# Fitting a nanobody to a DUF309 protein, substitution by substitution

The surface covered by this nanobody combines a group of helices, where greasy side chains lie among charged ones, with an acidic loop near the N-terminus. It belongs to a DUF309 domain-containing protein from a Planctomycetota bacterium.

Target sequence: MPRIEPEEQDFDPEEFSEADAERAFAEGVRLFNAGDYHAAHEALEQCWLATEGADSDLFKGLIQAAICMYHFRRANLAGARKLYSGHRKLLGPYLPERRGLDLDGFLAAMQRTMRPVLRARADEDVSFELEERPILRLIPRPGSGGSPQPRASGSL

Starting nanobody: QVQLVESGGGSAQPGGSLRLSCAVSGSLPSSYLLGWFRQAPGKQRELVARILNTKPFTNYADSVKGRFTISRDNGWNTVYLQSNSLKPEDSAVYYCNVRALDLYDVENIEYWGQGTQVTVSS

This is the structural model for those sequences.
Amino acid sequence: MPRIEPEEQDFDPEEFSEADAERAFAEGVRLFNAGDYHAAHEALEQCWLATEGADSDLFKGLIQAAICMYHFRRANLAGARKLYSGHRKLLGPYLPERRGLDLDGFLAAMQRTMRPVLRARADEDVSFELEERPILRLIPRPGSGGSPQPRASGSL
Amino acid sequence: QVQLVESGGGSAQPGGSLRLSCAVSGSLPSSYLLGWFRQAPGKQRELVARILNTKPFTNYADSVKGRFTISRDNGWNTVYLQSNSLKPEDSAVYYCNVRALDLYDVENIEYWGQGTQVTVSS
């Protein structure tokens, strides 16, 4: 049966701004570090969808790291291994650091956490302690002279 | 396989308008971005506008915001680019694009049309 639709649409879908992308990135990093891997991948996906250019594979690599950990927590070790391999391939060109993130440290942390999964035989049970999960760390800036001096404190 | 055929290119005066269309056929993935890129001579291909098929999401290049509008029909058989307030800097070959989205693969699969020329006199 032929389908009848309006020839032209309709509404312009909601635009995703640069400020929206920065907020989604920060939220995705926060959620990843909190161990909420499903929500982390959703936030980072919004960044990835908005990005054409140099950081597109950065966001996809972080998404795959989140999906890797999501599968690990759900005991889908085959899924975890696939996304582990993918995230390393995608993030490798950004080493050692991009957008202030310590990616060298992050890949090392992912490897430490995933080592039991990579060694496991088929259907072997493995897990990780949440306190030992990989963390996306910001690289500290050297010696900034300046916290704004708060008037309320008076201590400086 | 996805096939993309652009139409609606041509010449315009500065401040004028053109409406580009892209006919989309073939086996589309379940999740994809559909949209427009452009390439001027000696420049890299750049995003113009695109829309996601599965939820409300639109992305415009800063250089076209407020002047260009992407839209589509209900069946996702055609995507349009309404290009208003045209400038000589908008002169380029405009390409329709589908990007298949697969968060589980390293590479995206992309399909491109052959392009349609837009020329805005200086």

Every structure and binding effect described here was predicted by computer, and none was measured. Residues are numbered sequentially along each chain, without an antibody numbering scheme.

In the starting design, the nanobody's CDR3 loop lay across the helices, while CDR2 reached from the target's Leu49 to the acidic loop. Each candidate was built on the running best and compared with it.

## 1. Glu110 to Arg

Changing Glu110 to Arg in CDR3 improved the modelled interface. The glutamate had no steady partner, whereas the arginine formed a salt bridge with target Glu52, so a positive charge probably suited this acidic spot. The binder's Arg99 also gained hydrogen bonds to the target backbone. This candidate became the running best.

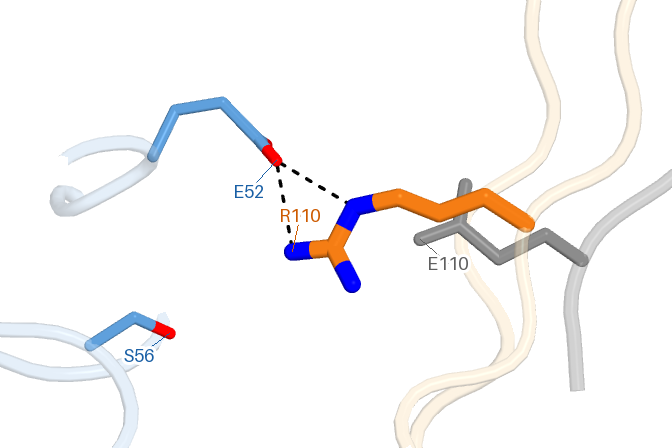
Glu110 to Arg, with the old side chain in gray, the new one in orange, and target Glu52 and Ser56 in blue. These views use one predicted model apiece and draw its polar contacts as dashes; some don't hold up in repeat predictions, and the text doesn't count them.

## 2. Arg99 to Lys

With Arg99 changed to Lys in CDR3, the design came out far behind in the prediction. Arginine had hydrogen-bonded to the backbone of target Trp48 and Thr51 and paired with Glu52; lysine only rested against Trp48. Both are positive, which suggests that arginine's reach and branched, hydrogen-donating tip mattered beyond its charge.

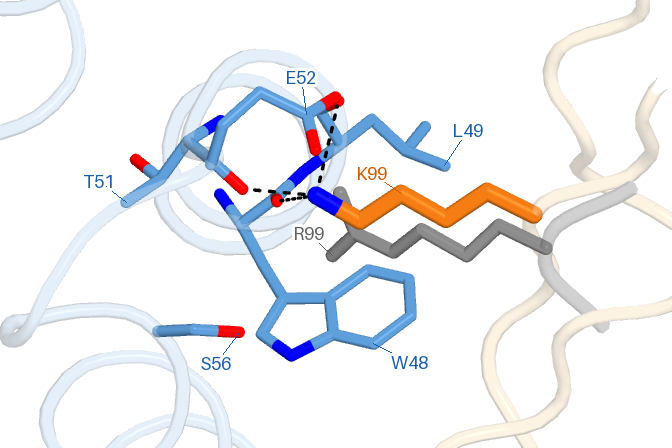
Arg99 to Lys, shown with target Trp48, Thr51 and Glu52.

## 3. Asp105 to Glu

The CDR3 substitution Asp105 to Glu made the nanobody more likely to bind, by the model. Glutamate kept the backbone hydrogen bond to target Lys60, added another to Gln64 and formed a salt bridge with Lys82, restoring contacts seen in the starting design. Its extra methylene may have put that lysine within easier reach. Glu105 was carried forward alongside Arg110.

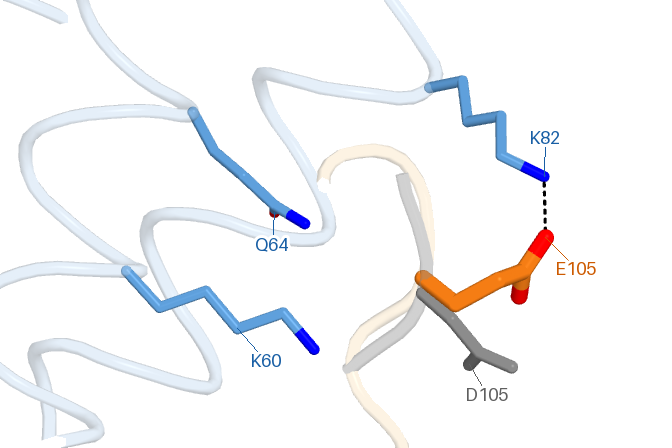
Asp105 to Glu, shown with target Lys60, Gln64 and Lys82.

## 4. Arg99 to Lys and Leu103 to Ser

Combining Arg99 to Lys with Leu103 to Ser in CDR3 left the candidate far less likely to bind, by the model. It could not be placed reliably on the target. Leucine had nestled against target Glu45, Trp48 and Ile63, a space that small, polar serine would probably fill poorly. However, Lys99 had already been costly alone, so serine's share was unclear.

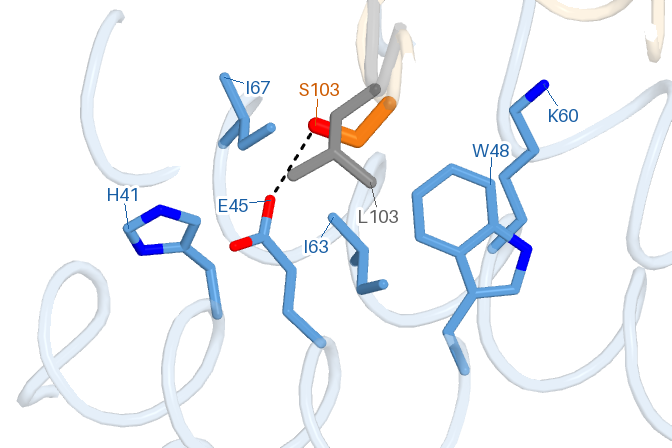
Leu103 to Ser, with target residues including Glu45, Trp48 and Ile63.

## 5. Leu52 to Val and Phe57 to Trp

A CDR2 pair, Leu52 to Val and Phe57 to Trp, came out ahead in the prediction. Valine settled against target Leu49, which leucine had only grazed. Tryptophan retained phenylalanine's contacts with target Phe16 and Leu49 while trading Ala50 for Gln46. In CDR1, Ser31 gained a hydrogen bond to target Glu45, and Leu33 met target Trp48.

A larger ring with a smaller neighbour may have seated the loops more snugly, though neither substitution was tested alone. Both joined the running best.

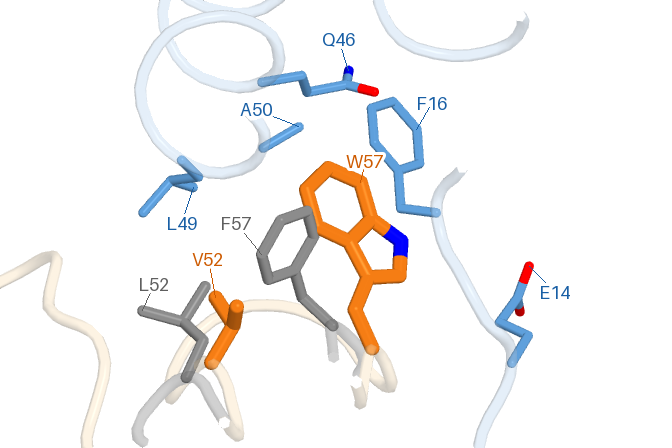
Leu52 to Val and Phe57 to Trp, shown with target Phe16, Gln46, Leu49 and Ala50.

## 6. Ile51 to Phe

When Ile51 was changed to Phe in CDR2, the modelled interface deteriorated. Either side chain touched target Phe11, so the ring found no new partner. Some contacts appeared elsewhere, but the binder's Ser31, Leu33 and Val52 lost those they had just gained. The extra bulk may have nudged the loops out of position.

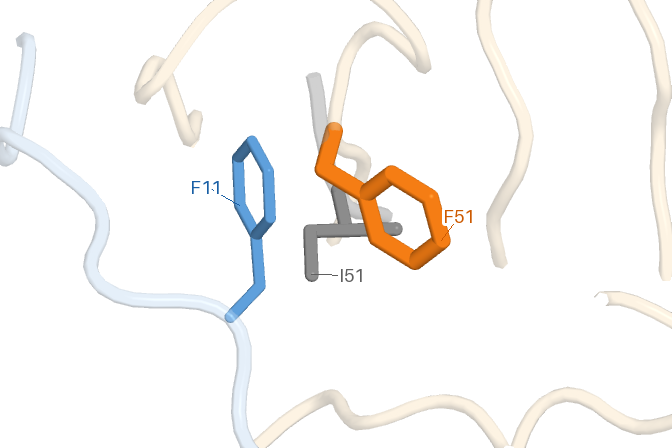
Ile51 to Phe beside target Phe11.

## 7. Arg50 to Pro and Trp57 to Ala

Arg50 to Pro and Trp57 to Ala, both in CDR2, put the design far behind in the prediction. No trustworthy arrangement of the complex emerged. The substitutions removed the arginine paired with target Glu52 and the ring lying against target Phe16, Gln46 and Leu49. Proline may also have strained the backbone, but these effects could not be separated.

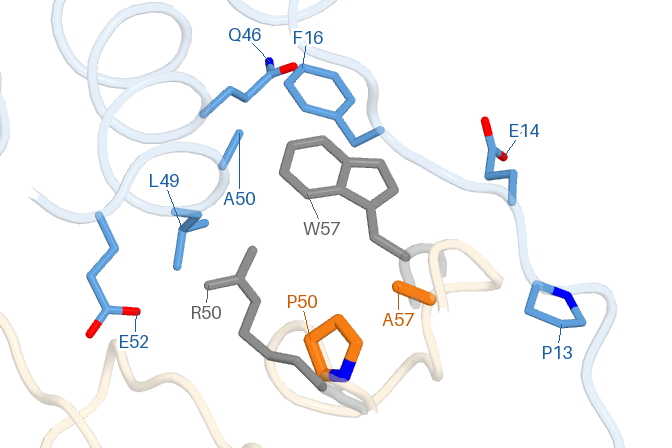
Arg50 to Pro and Trp57 to Ala, laid onto the earlier design's pose, with target Phe16, Gln46, Leu49 and Glu52.

## 8. Asn59 to Ser

The candidate carrying Asn59 to Ser in CDR2 finished about level in the prediction. Asparagine had merely brushed target Glu15 and Phe16, and serine made no lasting contact, so there was apparently little to lose. The running best kept Asn59.

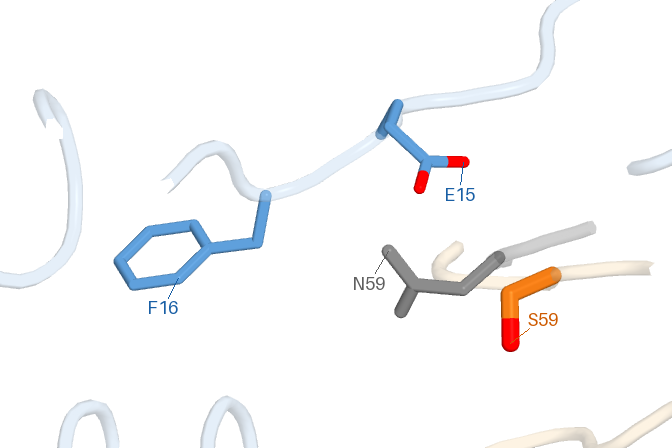
Asn59 to Ser, shown with target Glu15 and Phe16.

## 9. Pro56 to Ser and Thr58 to Ile

After Pro56 to Ser and Thr58 to Ile in CDR2, the modelled interface deteriorated sharply. Both original residues had made backbone-to-backbone hydrogen bonds with target Glu14, and neither replacement did. Serine only skimmed target Asp10, while isoleucine held on to Pro13 but lost Phe11. Looser pairing with the acidic loop was a plausible cause, although this candidate could not show which substitution was responsible.

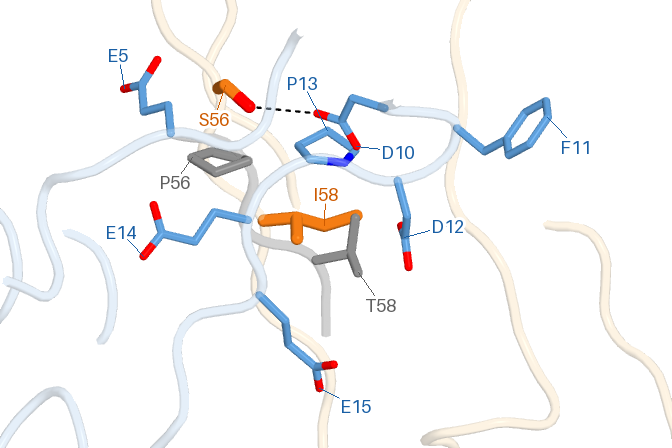
Pro56 to Ser and Thr58 to Ile, with target Asp10, Phe11, Pro13 and Glu14.

## 10. Trp57 to Asp

Changing Trp57 to Asp in CDR2 made binding much less likely, by the model. The ring's packing against target Phe16, Gln46 and Leu49 gave way to glancing contact with Glu14 and Phe16, and binder Thr58 lost its backbone bond to target Glu14. A short, negative side chain seemed ill suited to a greasy patch bordered by acids.

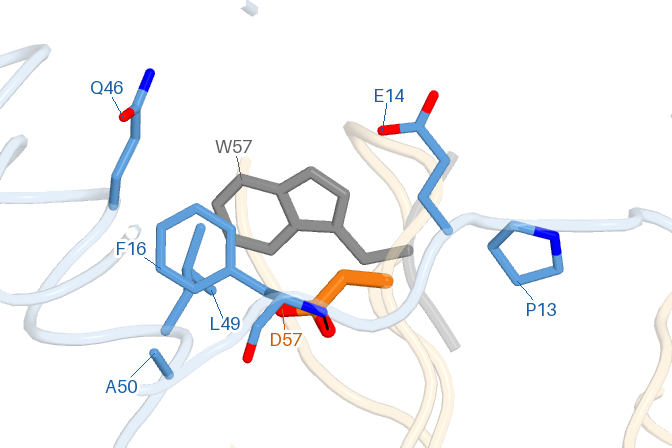
Trp57 to Asp, shown with target Glu14, Phe16, Gln46 and Leu49.

## 11. Asp102 to Asn

In CDR3, Asp102 to Asn came out behind in the prediction. Aspartate had made only marginal contact with target Lys60 and Gln64. Asparagine gained a backbone hydrogen bond to Lys60, and binder Arg99 gained a salt bridge with target Glu52, so the contacts did not explain the setback.

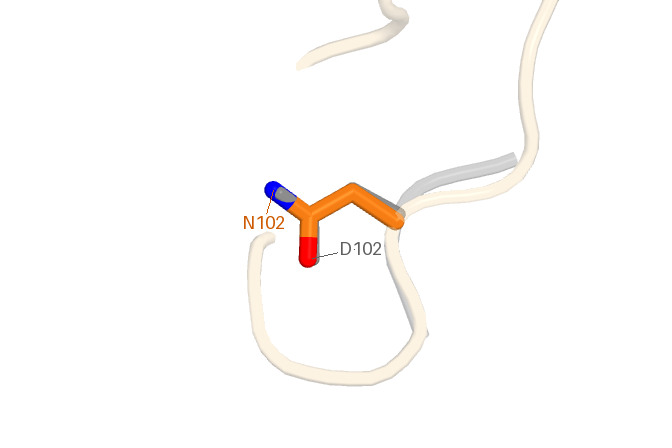
Asp102 to Asn, with no target residue near enough to be drawn.

## 12. Arg50 to His

Arg50 to His in CDR2 left the nanobody about as likely to bind, by the model. Histidine gave up the salt bridge with target Glu52 and found no steady replacement. That bridge may have been dispensable because the binder's Arg110 engaged the same glutamate. Arg50 stayed in the running best.

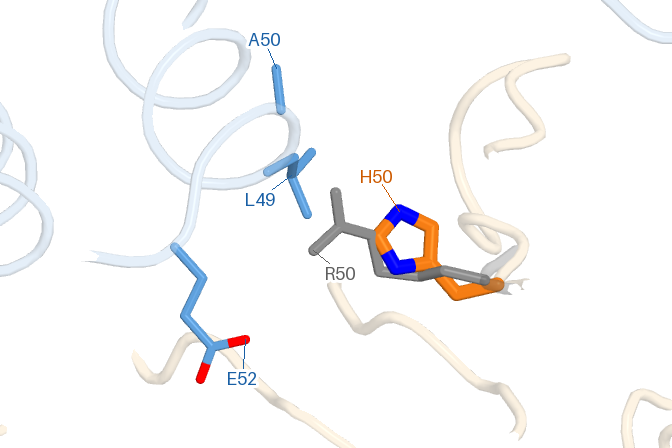
Arg50 to His, shown with target Leu49, Ala50 and Glu52.

## 13. Trp57 to Leu and Arg99 to Glu

Pairing Trp57 to Leu in CDR2 with Arg99 to Glu in CDR3 sent the candidate far behind in the prediction. Its position on the target was uncertain. Leucine offered less surface to target Phe16 and Leu49, while glutamate could not donate arginine's hydrogen bonds and might have repelled target Glu52. Either change, or both, could have been responsible.

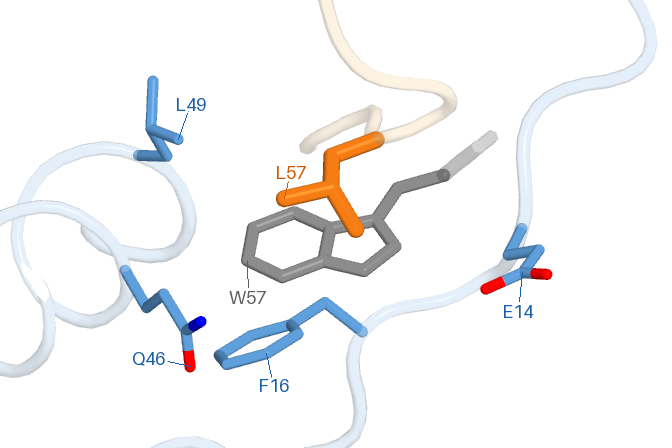
Trp57 to Leu, with target Glu14, Phe16, Gln46 and Leu49.

## 14. Thr58 to Ile and Asn59 to Gly

With Thr58 to Ile and Asn59 to Gly in CDR2, the modelled interface deteriorated. Isoleucine kept the backbone bond to target Glu14 and added one to Phe16, but again lost Phe11. Glycine had no stable partner, and binder Ser31 and Leu33 let go of target Glu45 and Trp48. Altered packing or a more flexible backbone may have outweighed the gains.

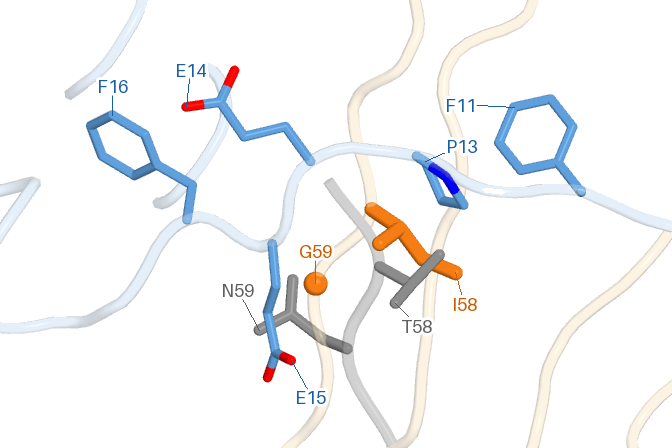
Thr58 to Ile and Asn59 to Gly, with target Phe11, Pro13, Glu14 and Phe16.

## 15. Pro56 to Ile and Glu107 to Ile

A candidate with Pro56 to Ile in CDR2 and Glu107 to Ile in CDR3 was far less likely to bind, by the model. It yielded no dependable complex to inspect. Both original residues had hydrogen-bonded through their backbones, proline to target Glu14 and glutamate to target Lys60, so a change in either loop's shape might have contributed.

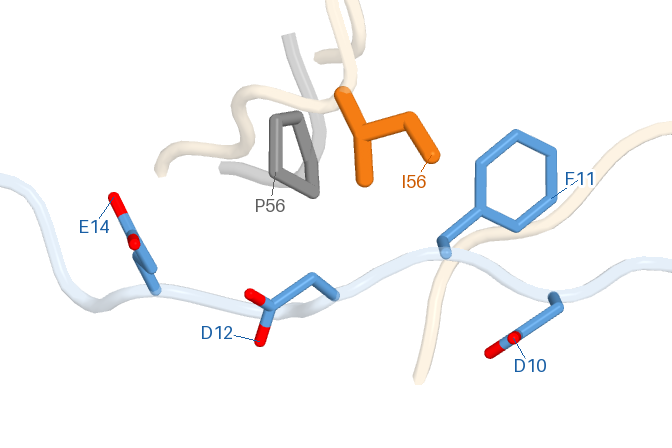
Pro56 to Ile, shown with target Asp10, Phe11, Asp12 and Glu14.

## 16. Leu103 to Gln

Leu103 to Gln in CDR3 came out far behind in the prediction, with no convincing placement on the target. In the running best, leucine lay against target Ile67 and made a backbone hydrogen bond to Gln64. Burying a polar amide in that greasy spot was probably unfavorable, a reading also consistent with the earlier serine candidate.

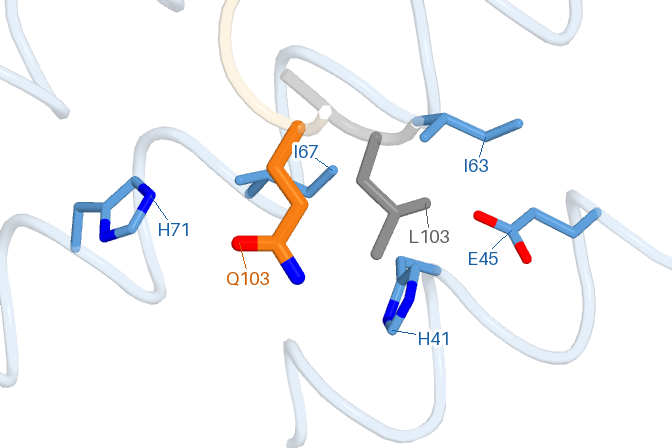
Leu103 to Gln, with target His41, Ile63, Ile67 and His71.

## 17. Pro56 to Ile

On its own, Pro56 to Ile in CDR2 made the modelled interface deteriorate badly. Isoleucine touched target Phe11, Pro13 and Glu14, but the backbone bond to Glu14 disappeared, as did contacts made by binder Ser31, Leu33 and Val52. Serine here had also lacked that bond, suggesting that proline's rigid ring held the backbone in shape for pairing.

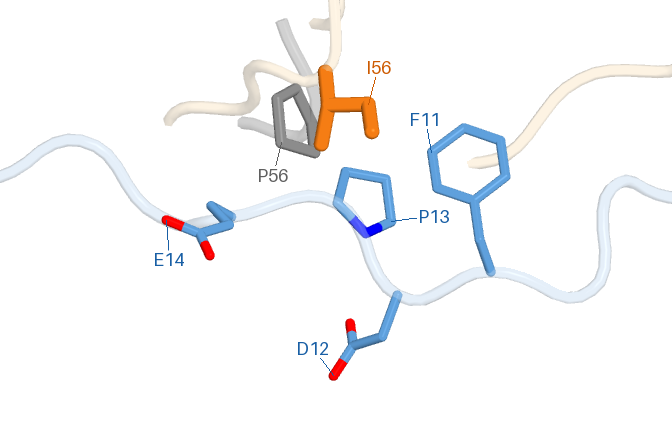
Pro56 to Ile beside target Phe11, Asp12, Pro13 and Glu14.

## The final design and what this target wants

The overall best was candidate 5, carrying Leu52 to Val, Phe57 to Trp, Asp105 to Glu and Glu110 to Arg. It came out far ahead of the starting nanobody in the prediction, with a confidently modelled interface.

Final sequence: QVQLVESGGGSAQPGGSLRLSCAVSGSLPSSYLLGWFRQAPGKQRELVARIVNTKPWTNYADSVKGRFTISRDNGWNTVYLQSNSLKPEDSAVYYCNVRALDLYEVENIRYWGQGTQVTVSS

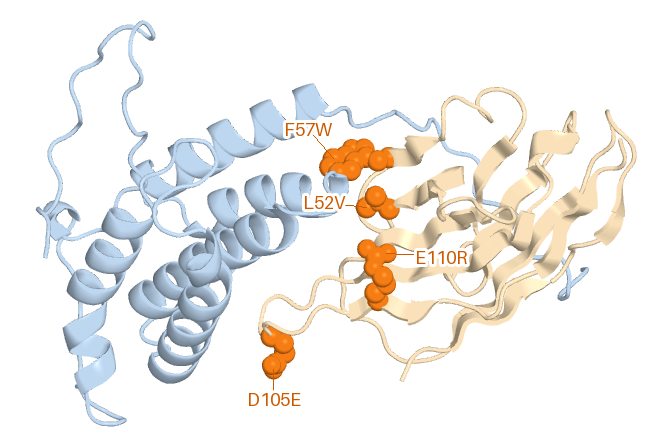
The final complex, with the target in pale blue, the nanobody in pale orange and side chains that differ from the start as orange spheres.

Along the target's acidic loop, the predictions favored backbone pairing with Glu14 through the binder's Pro56 and Thr58. Next door, they favored a large aromatic side chain at binder position 57, covering target Phe16 and Leu49. Tryptophan, accompanied by valine at position 52, fared best.

Around target Glu52, the preference was for arginine at binder positions 99 and 110, the first bonding to the target backbone and the second supplying a salt bridge. Across the helices, it was for hydrophobic Leu103 against target Ile67 and acidic Glu105 reaching target Lys82. The binder's Tyr104 and Val106 also covered these helices, but were never varied.

The predictions argued against shrinking or reversing the charge of the side chain at binder position 99, placing a small acid at 57 or a polar residue at 103, and giving up Pro56. Phenylalanine at 51 and asparagine at 102 carried smaller penalties, while histidine at 50 and serine at 59 were tolerated without any predicted gain.